The target was a DUF4352 domain-containing protein from Corynebacterium. Its site was a patch of strands and loops beside a short helical stretch, mixing aromatic, aliphatic and acidic side chains.

Target sequence: MTVHVRTRRTAALVGALTATSLLVACADGDTVDQVSPGGELSVTTSETPTAAAEDIDPVRPEEITGPVEDPGLGVTWHFQGTRAGNYGGTVVTVAVTNENEEPLDPEAIGEPSLRYALGGDQEEAPLFETELPEGAPPLQVPLDRPLGVGATTNLHFTFEVSRPNLYDAEFEIGNVIWDGNLVI

The starting design was an 89-residue, four-helix minibinder: NEEIFQMEYDKVESLLEQYKDNKRVMDILDDAYDQIESLYDKGELTRKNVNKVMVDIALKYPGLDDDTAENVFEIIYFLARKMEKLLQQ

Here is the predicted structure of the unmutated complex.
């Protein structure tokens, strides 16, 4: 059998969903993962000083590639760019500098999010998670220890979205939203 | 939503037309399709298992230029989403 037969099967599968689009399905995607109840991070509050963090209205820089102050966390962010992931998806890289007079806890930064426009609505891209071959670099490199005063580090996160779909997207971390063409 | 999905369909259809005469790319897509279809038939088509297919394809077919690899992965993602929606009917 020739490649033509296999190629038509692949194209037919793609085309079959178009015919199904005549069905107005009310079913929503049930994407609920279990939201773990918050742990009881009980604790002995240490008197070791760490930077205070507060939630503020998001900062939306006009230029994506310049430094961005995040006054809620007391940090400066630099969006470094995106690249295709080694196994698909897109890697987003940001640098963060601690401008506080005390170390910054990793937990203050929180989780990133990535949204992209496709048609009239936004879609959220989940973090790309899978088992990797031994020795492979990690897909996610969050802040994993306190960031020292004046220190800078790179963070990177891999998302389940192809990079060309980020021509009109929003990446959010801390109190900053970079909005626009993230294919840079 | 149906409008968002139709736009993804049009983009993927354009990519398939771009590669229709590229035997290497079409062989990779057939392999990915077979793996996704096997997961679907076993009731094992999950995001985690799709990501394993992405890893398998990347390791099995090294040497694609970056733009072609991105396009291949986009098509595989779309195939998986399409089959997943059929499960939810």
């Amino acid at each position: 059998m020739t490649v033509h037969v296999r190629t038509r099967r692949t194209a037919a599968l793609v085309g079959a969903l178009t015919a199904t689009s005549l069905l107005v399905a009310c079913a929503d995607g049930d994407t609920v993962d279990q939201v773990s109840p918050g742990g009881e991070l009980s604790v002995t509050t240490s008197e070791t000083p760490t930077a205070a963090a507060e939630d503020i209205d998001p900062v939306r820089p006009e230029e994506i590639t310049g430094p961005v102050e995040d006054p809620g966390l007391g940090v400066t962010w630099h969006f470094q760019g995106t690249r295709a992931g080694n196994y698909g998806g897109t890697v987003v890289t940001v640098a963060v500098t601690n401008e506080n007079e005390e170390p910054l806890d990793p937990e203050a930064i929180g989780e990133p999010s990535l949204r992209y426009a496709l048609g009239g609505d936004q879609e959220e891209a989940p973090l790309f998670e899978t088992e990797l071959p031994e020795g492979a670099p990690p897909l996610q490199v969050p802040l994993d220890r306190p960031l020292g005063v004046g220190a800078t580090t790179n963070l990177h996160f891999t998302f389940e979205v192809s990079r060309p779909n980020l021509y009109d997207a929003e990446f959010e971390i801390g109190n900053v939203i970079w909005d626009g063409n993230l294919v840079i | 939503n149906e409008e968002i999905f139709q736009m993804e369909y049009d983009k993927v259809e354009s990519l398939l037309e771009q590669y229709k005469d590229n035997k290497r790319v079409m062989d990779i897509l057939d392999d990915a399709y077979d793996q996704i279809e096997s997961l679907y038939d076993k009731g094992e088509l999950t995001r985690k298992n799709v990501n394993k297919v992405m890893v398998d394809i990347a390791l099995k077919y090294p040497g694609l230029d970056d733009d072609t690899a991105e396009n291949v992965f986009e098509i595989i993602y779309f195939l998986a989403r399409k089959m997943e929606k059929l499960l939810q009917q």

All structures and outcomes here were computed, with each swap's effect inferred from a predicted interface and never measured. Each variant was built on, and compared with, the best design so far, the incumbent.

The first variant, N51G in helix 3 with Y77L in helix 4, was a far better predicted binder. Glycine gave up the asparagine's hydrogen bonds to target E160 and the E129 backbone, while leucine kept the tyrosine's contact with target E160 but lost F128. Binder K48 gained a backbone hydrogen bond to target T130, so smaller side chains may have let the helices settle closer. Both swaps were kept.

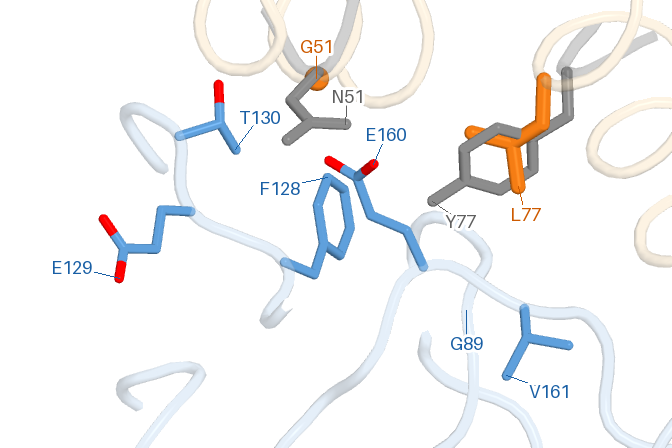
N51G and Y77L near target F128, E129, T130 and E160, with old side chains gray, new ones orange and target residues blue. Each close-up shows one of several predicted models, with close polar atoms joined by dashes; only those that persist from model to model count as bonds in the text.

F73Y with K82M, both in helix 4, ranked far lower. Binder F73 had rested against target Y87 and G88, and K82 against target L17. The variant could not be placed reliably, so a lack of room for the added hydroxyl was only a guess.

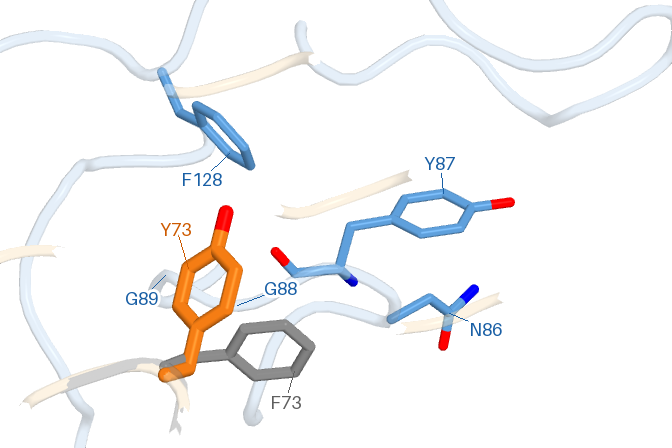
F73Y laid onto the earlier pose, beside target Y87, G88 and F128.

Combining G51N with L77S gave a much poorer predicted binder. The asparagine recovered its hydrogen bonds, but serine made no lasting contact, and binder K48 lost its bond to target T130. Restoring those polar contacts apparently could not make up for removing leucine's hydrophobic bulk.

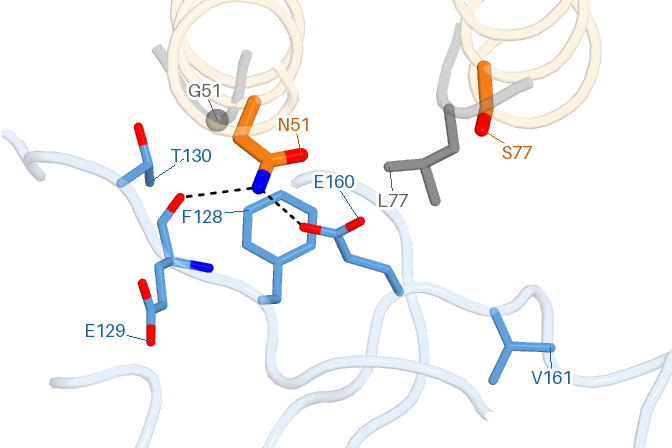
G51N and L77S near target F128, E129, T130 and E160.

E2G, in helix 1, with F73L ranked far lower. Binder E2 had no regular partner, whereas F73 had faced target Y87 and G88. No dependable pose emerged. Together with the tyrosine result, this hinted that the spot suited a plain aromatic ring, though neither swap was tested alone.

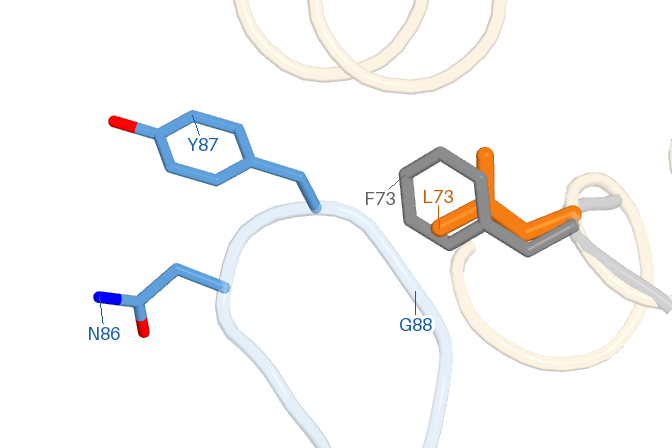
F73L laid onto the earlier pose, next to target N86, Y87 and G88.

E8Q in helix 1, with the loop swap Y61N, was a better predicted binder. Glutamine preserved the contact with target L118 while removing a negative charge near target E123. The binder shifted, and its R81 formed a salt bridge with E123. Position 61 stayed off the target, making relief of repulsion the likelier explanation. This variant became the incumbent.

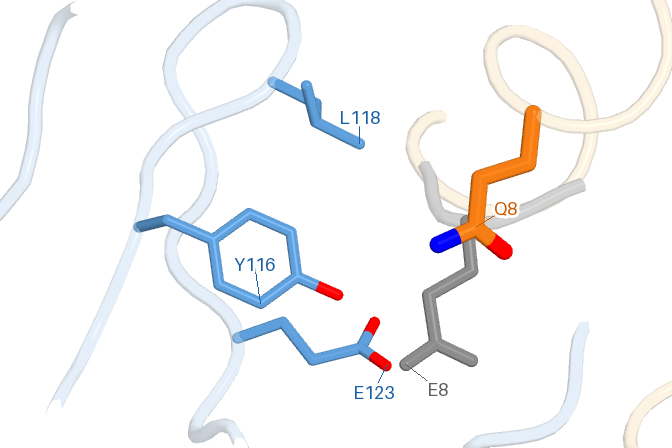
E8Q among target Y116, L118 and E123.

K52R, in helix 3, with L77R ranked far lower. Binder K52 had paired with target E131, and L77 had lightly touched target E160 and V161. The resulting pose was uncertain. Arginine preserved the charge at 52, so a long, charged chain in the possibly tight space at 77 seemed the bigger liability.

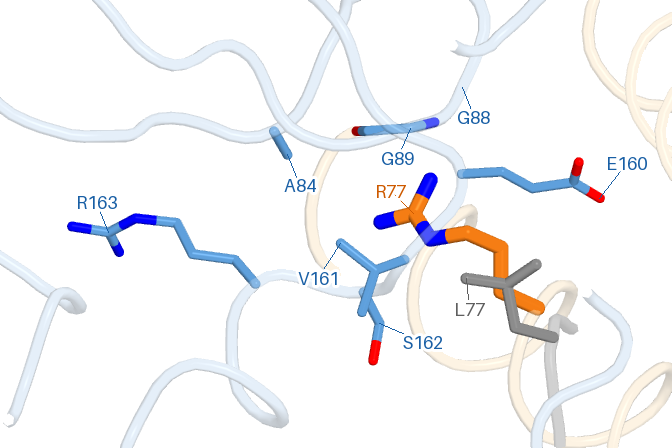
L77R near target G88, G89, E160 and V161.

The helix 2 pair D27E and Y33F made a poorer predicted binder. Position 27 had no lasting contact either way. Without its hydroxyl, the ring at 33 still met target T10 and L13 but no longer R9. The binder also moved, separating its I4 from target E123, and either loss could have mattered.

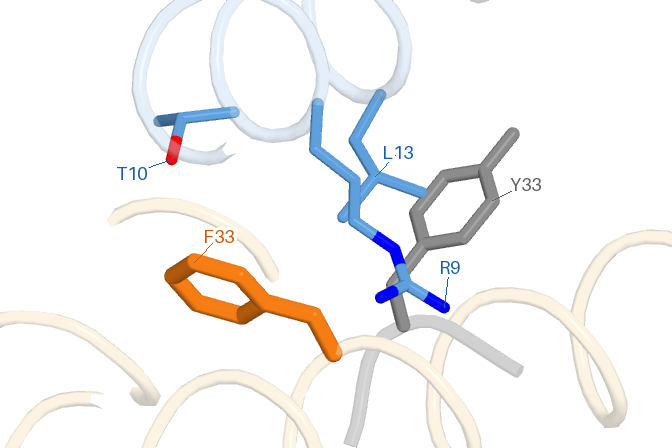
Y33F beside target R9, T10 and L13.

K11I in helix 1 with E37D in helix 2 ranked higher. Isoleucine only brushed target N165, much as lysine had, and the shorter aspartate lost a salt bridge to target R9. In the shifted pose, binder N1 hydrogen-bonded to the target D121 backbone, I4 reached target Y116, and E70 met target A84. The gain may have come from this reseating, and both swaps were carried forward.

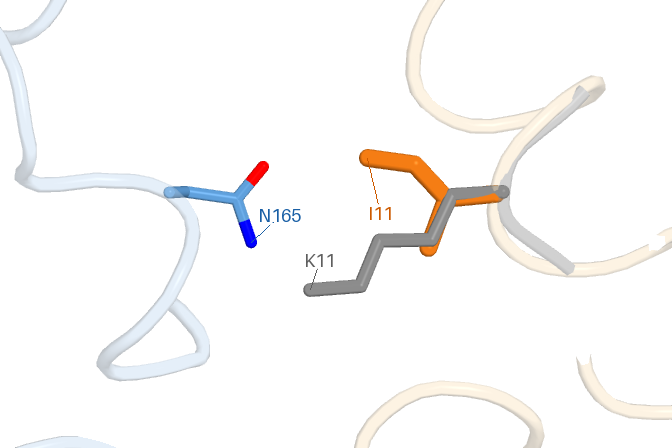
K11I near target N165, with the old binder laid onto the new pose.

R81N with M83R, both in helix 4, was a far poorer predicted binder. Binder R81 had formed a salt bridge with target E123, which a short, neutral asparagine could not reproduce, while M83 had no regular partner. Losing that pairing was a plausible cause, but the pose was too uncertain to confirm it.

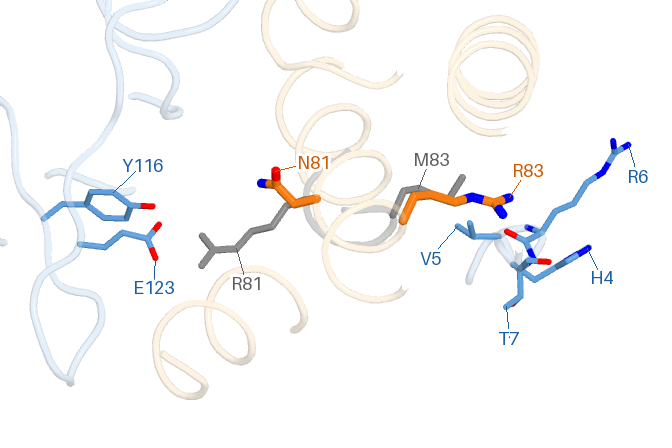
R81N and M83R laid onto the earlier pose, near target R6, Y116 and E123.

E74A and M83F, also in helix 4, left the ranking about unchanged. Alanine dropped the glutamate's hydrogen bond to target N165 and only grazed target S162, while position 83 stayed out of contact. New interactions after a shift, including a salt bridge from binder E70 to target R163, may have compensated. The incumbent stayed.

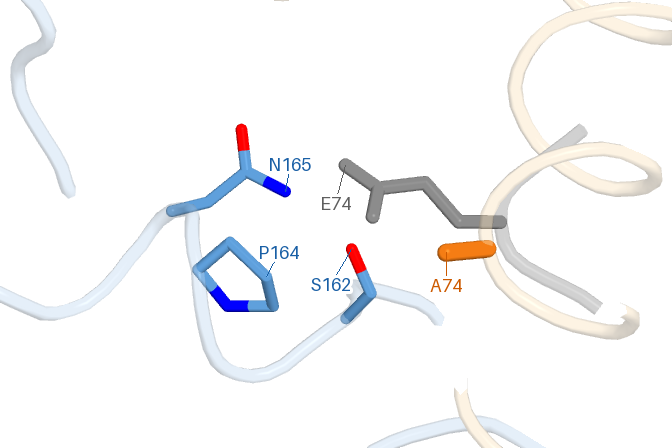
E74A beside target S162, P164 and N165.

With E70Q and E74L in the same helix, the variant ranked lower. Glutamine kept target P164 but lost A84, and leucine kept target S162 but could not hydrogen-bond to N165. Since alanine had also lacked that bond without a net cost, suspicion fell on leucine's bulk or the lost charge at 70.

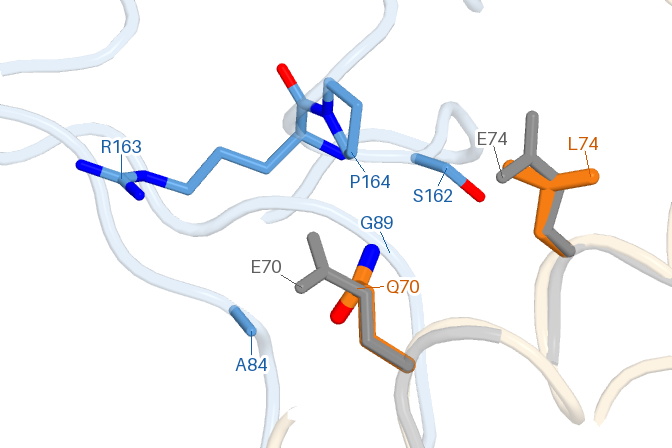
E70Q and E74L near target A84, S162, R163 and P164, with the old binder laid onto the new pose.

L16Y in helix 1 with R47K in helix 3 ranked about level with the incumbent, which was retained. Neither residue at 16 held a lasting contact. Lysine kept the arginine's contact with target P126 and salt bridge to E160, losing the hydrogen bond to the L127 backbone. Positive charge appeared to be enough in this setting.

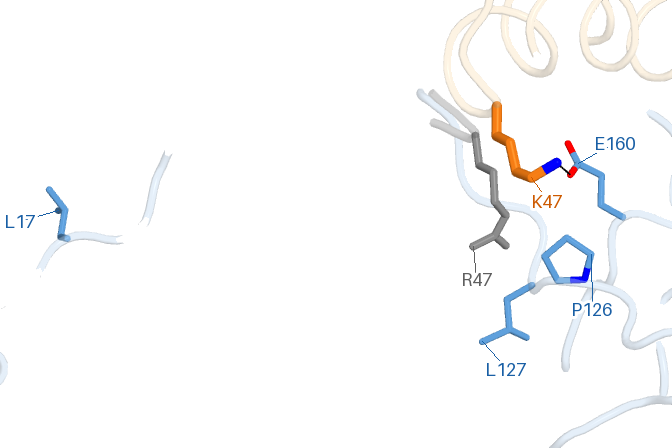
R47K near target P126, L127 and E160.

M7F with Q8N, neighbours in helix 1, produced a much poorer predicted binder. Phenylalanine still met target L118, as methionine had. Asparagine, one carbon shorter than glutamine, lost the hydrogen bonds that Q8 by then made to target Y116 and N165. The binder moved, and its R81 parted from target E123. Insufficient reach at 8 or crowding at 7 could have been responsible.

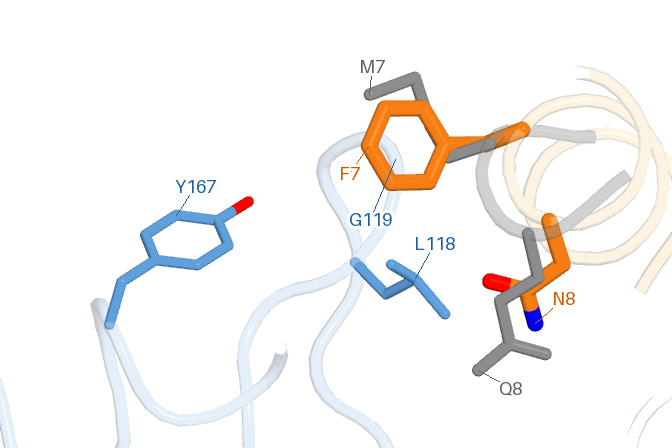
M7F and Q8N near target L118, G119 and Y167, with the old binder laid onto the new pose.

E3N and L16V, again in helix 1, ranked far lower. Position 3 traded contact with target G120 for a light touch on D121, and 16 remained unengaged. Binder I4 slipped off target Y116, and L77 off target V161. Both new residues favor helices less, which may have disturbed the seating.

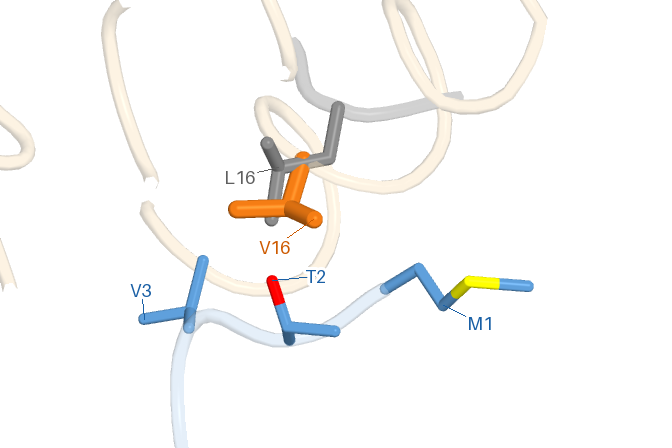
L16V near target M1, T2 and V3.

E17D in helix 1 with D41E in helix 2 was a far poorer predicted binder. Neither position had a lasting target contact before or after, so local contacts did not explain it. The pose nevertheless moved, again pulling binder I4 from target Y116 and L77 from target V161.

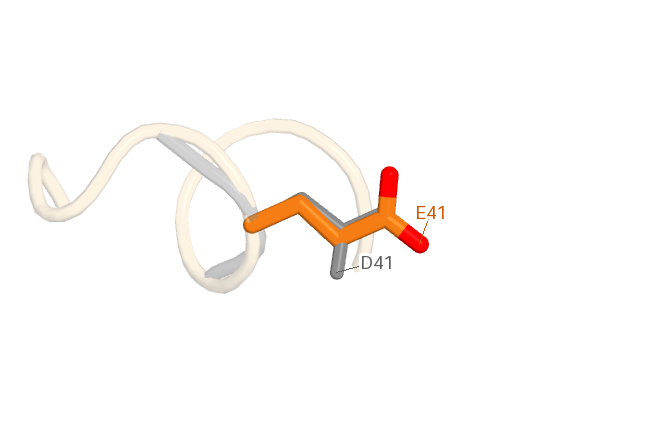
D41E with the old binder laid onto the new pose and no target residue close enough to draw.

I4L in helix 1 with L86I in helix 4 ranked far lower. Isoleucine at 4 had nestled among target Y116, L118 and E123, whereas leucine retained only E123. Position 86 stayed off the target, suggesting that the branching of the side chain at 4 mattered.

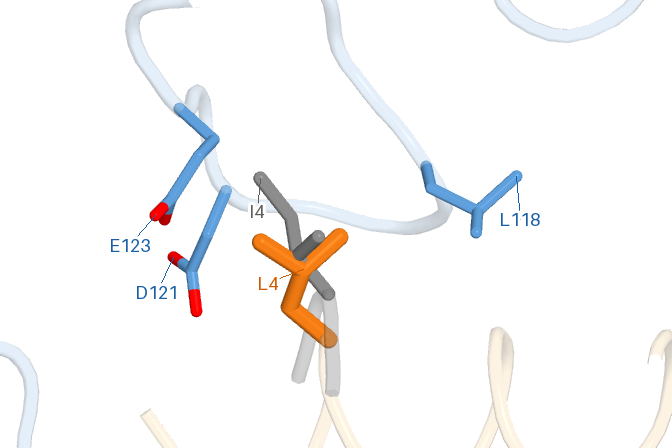
I4L near target L118, D121 and E123, with the old binder laid onto the new pose.

D37E with R47K gave a much poorer predicted binder. Glutamate restored the salt bridge to target R9, and lysine kept target E160 but lost P126 and L127. Binder I4 and L77 also left target Y116 and V161. Since R47K had been tolerated alongside L16Y, the pairing with R9 may have drawn the binder into a less favorable position.

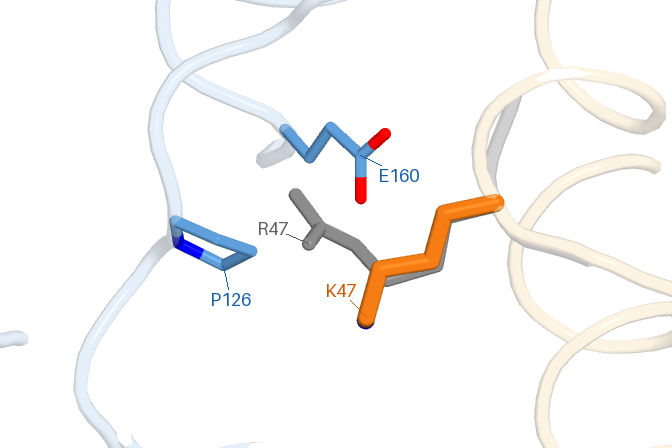
R47K beside target P126 and E160, with the old binder laid onto the new pose.

The best design overall carried E8Q, K11I, E37D, N51G, Y61N and Y77L. It ranked far higher than the start and had a confidently predicted interface.

Final sequence: NEEIFQMQYDIVESLLEQYKDNKRVMDILDDAYDQIDSLYDKGELTRKNVGKVMVDIALKNPGLDDDTAENVFEIILFLARKMEKLLQQ

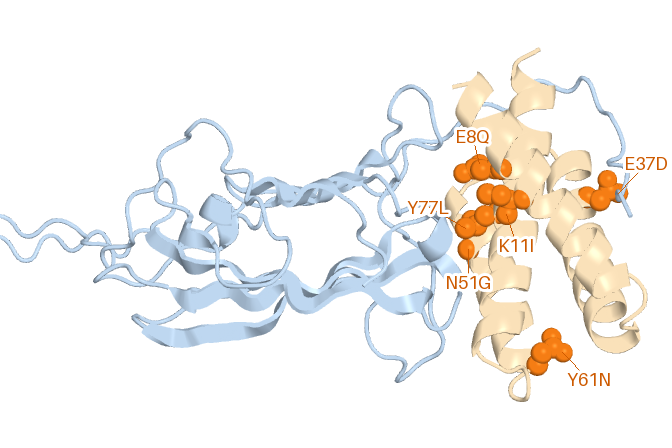
The final complex, with the target pale blue, the binder pale orange and side chains that differ from the start as orange spheres.

Because swaps came in pairs, the preferences at individual positions remained inferences. On helix 1, the predictions favored I4 and M7 against target L118, with the isoleucine also reaching Y116, and a neutral glutamine at 8 long enough to hydrogen-bond to target Y116 and N165. Target Y87 and G88 were covered by the hydrophobic binder residues M54, V55, A58 and F73. Glycine at 51 went well with a medium-sized hydrophobe at 77, facing target V161. Around that core, the favored pattern was positive charge opposite the target's acids: binder 47 with E160, 48 and 52 with E131, and 81 with E123.

The predictions argued against an acid at binder position 8, serine or arginine at 77, and replacing I4, F73 or R81. They also gave no reason to chase salt bridges to target R9, or to assume that a conservative swap away from the interface was harmless.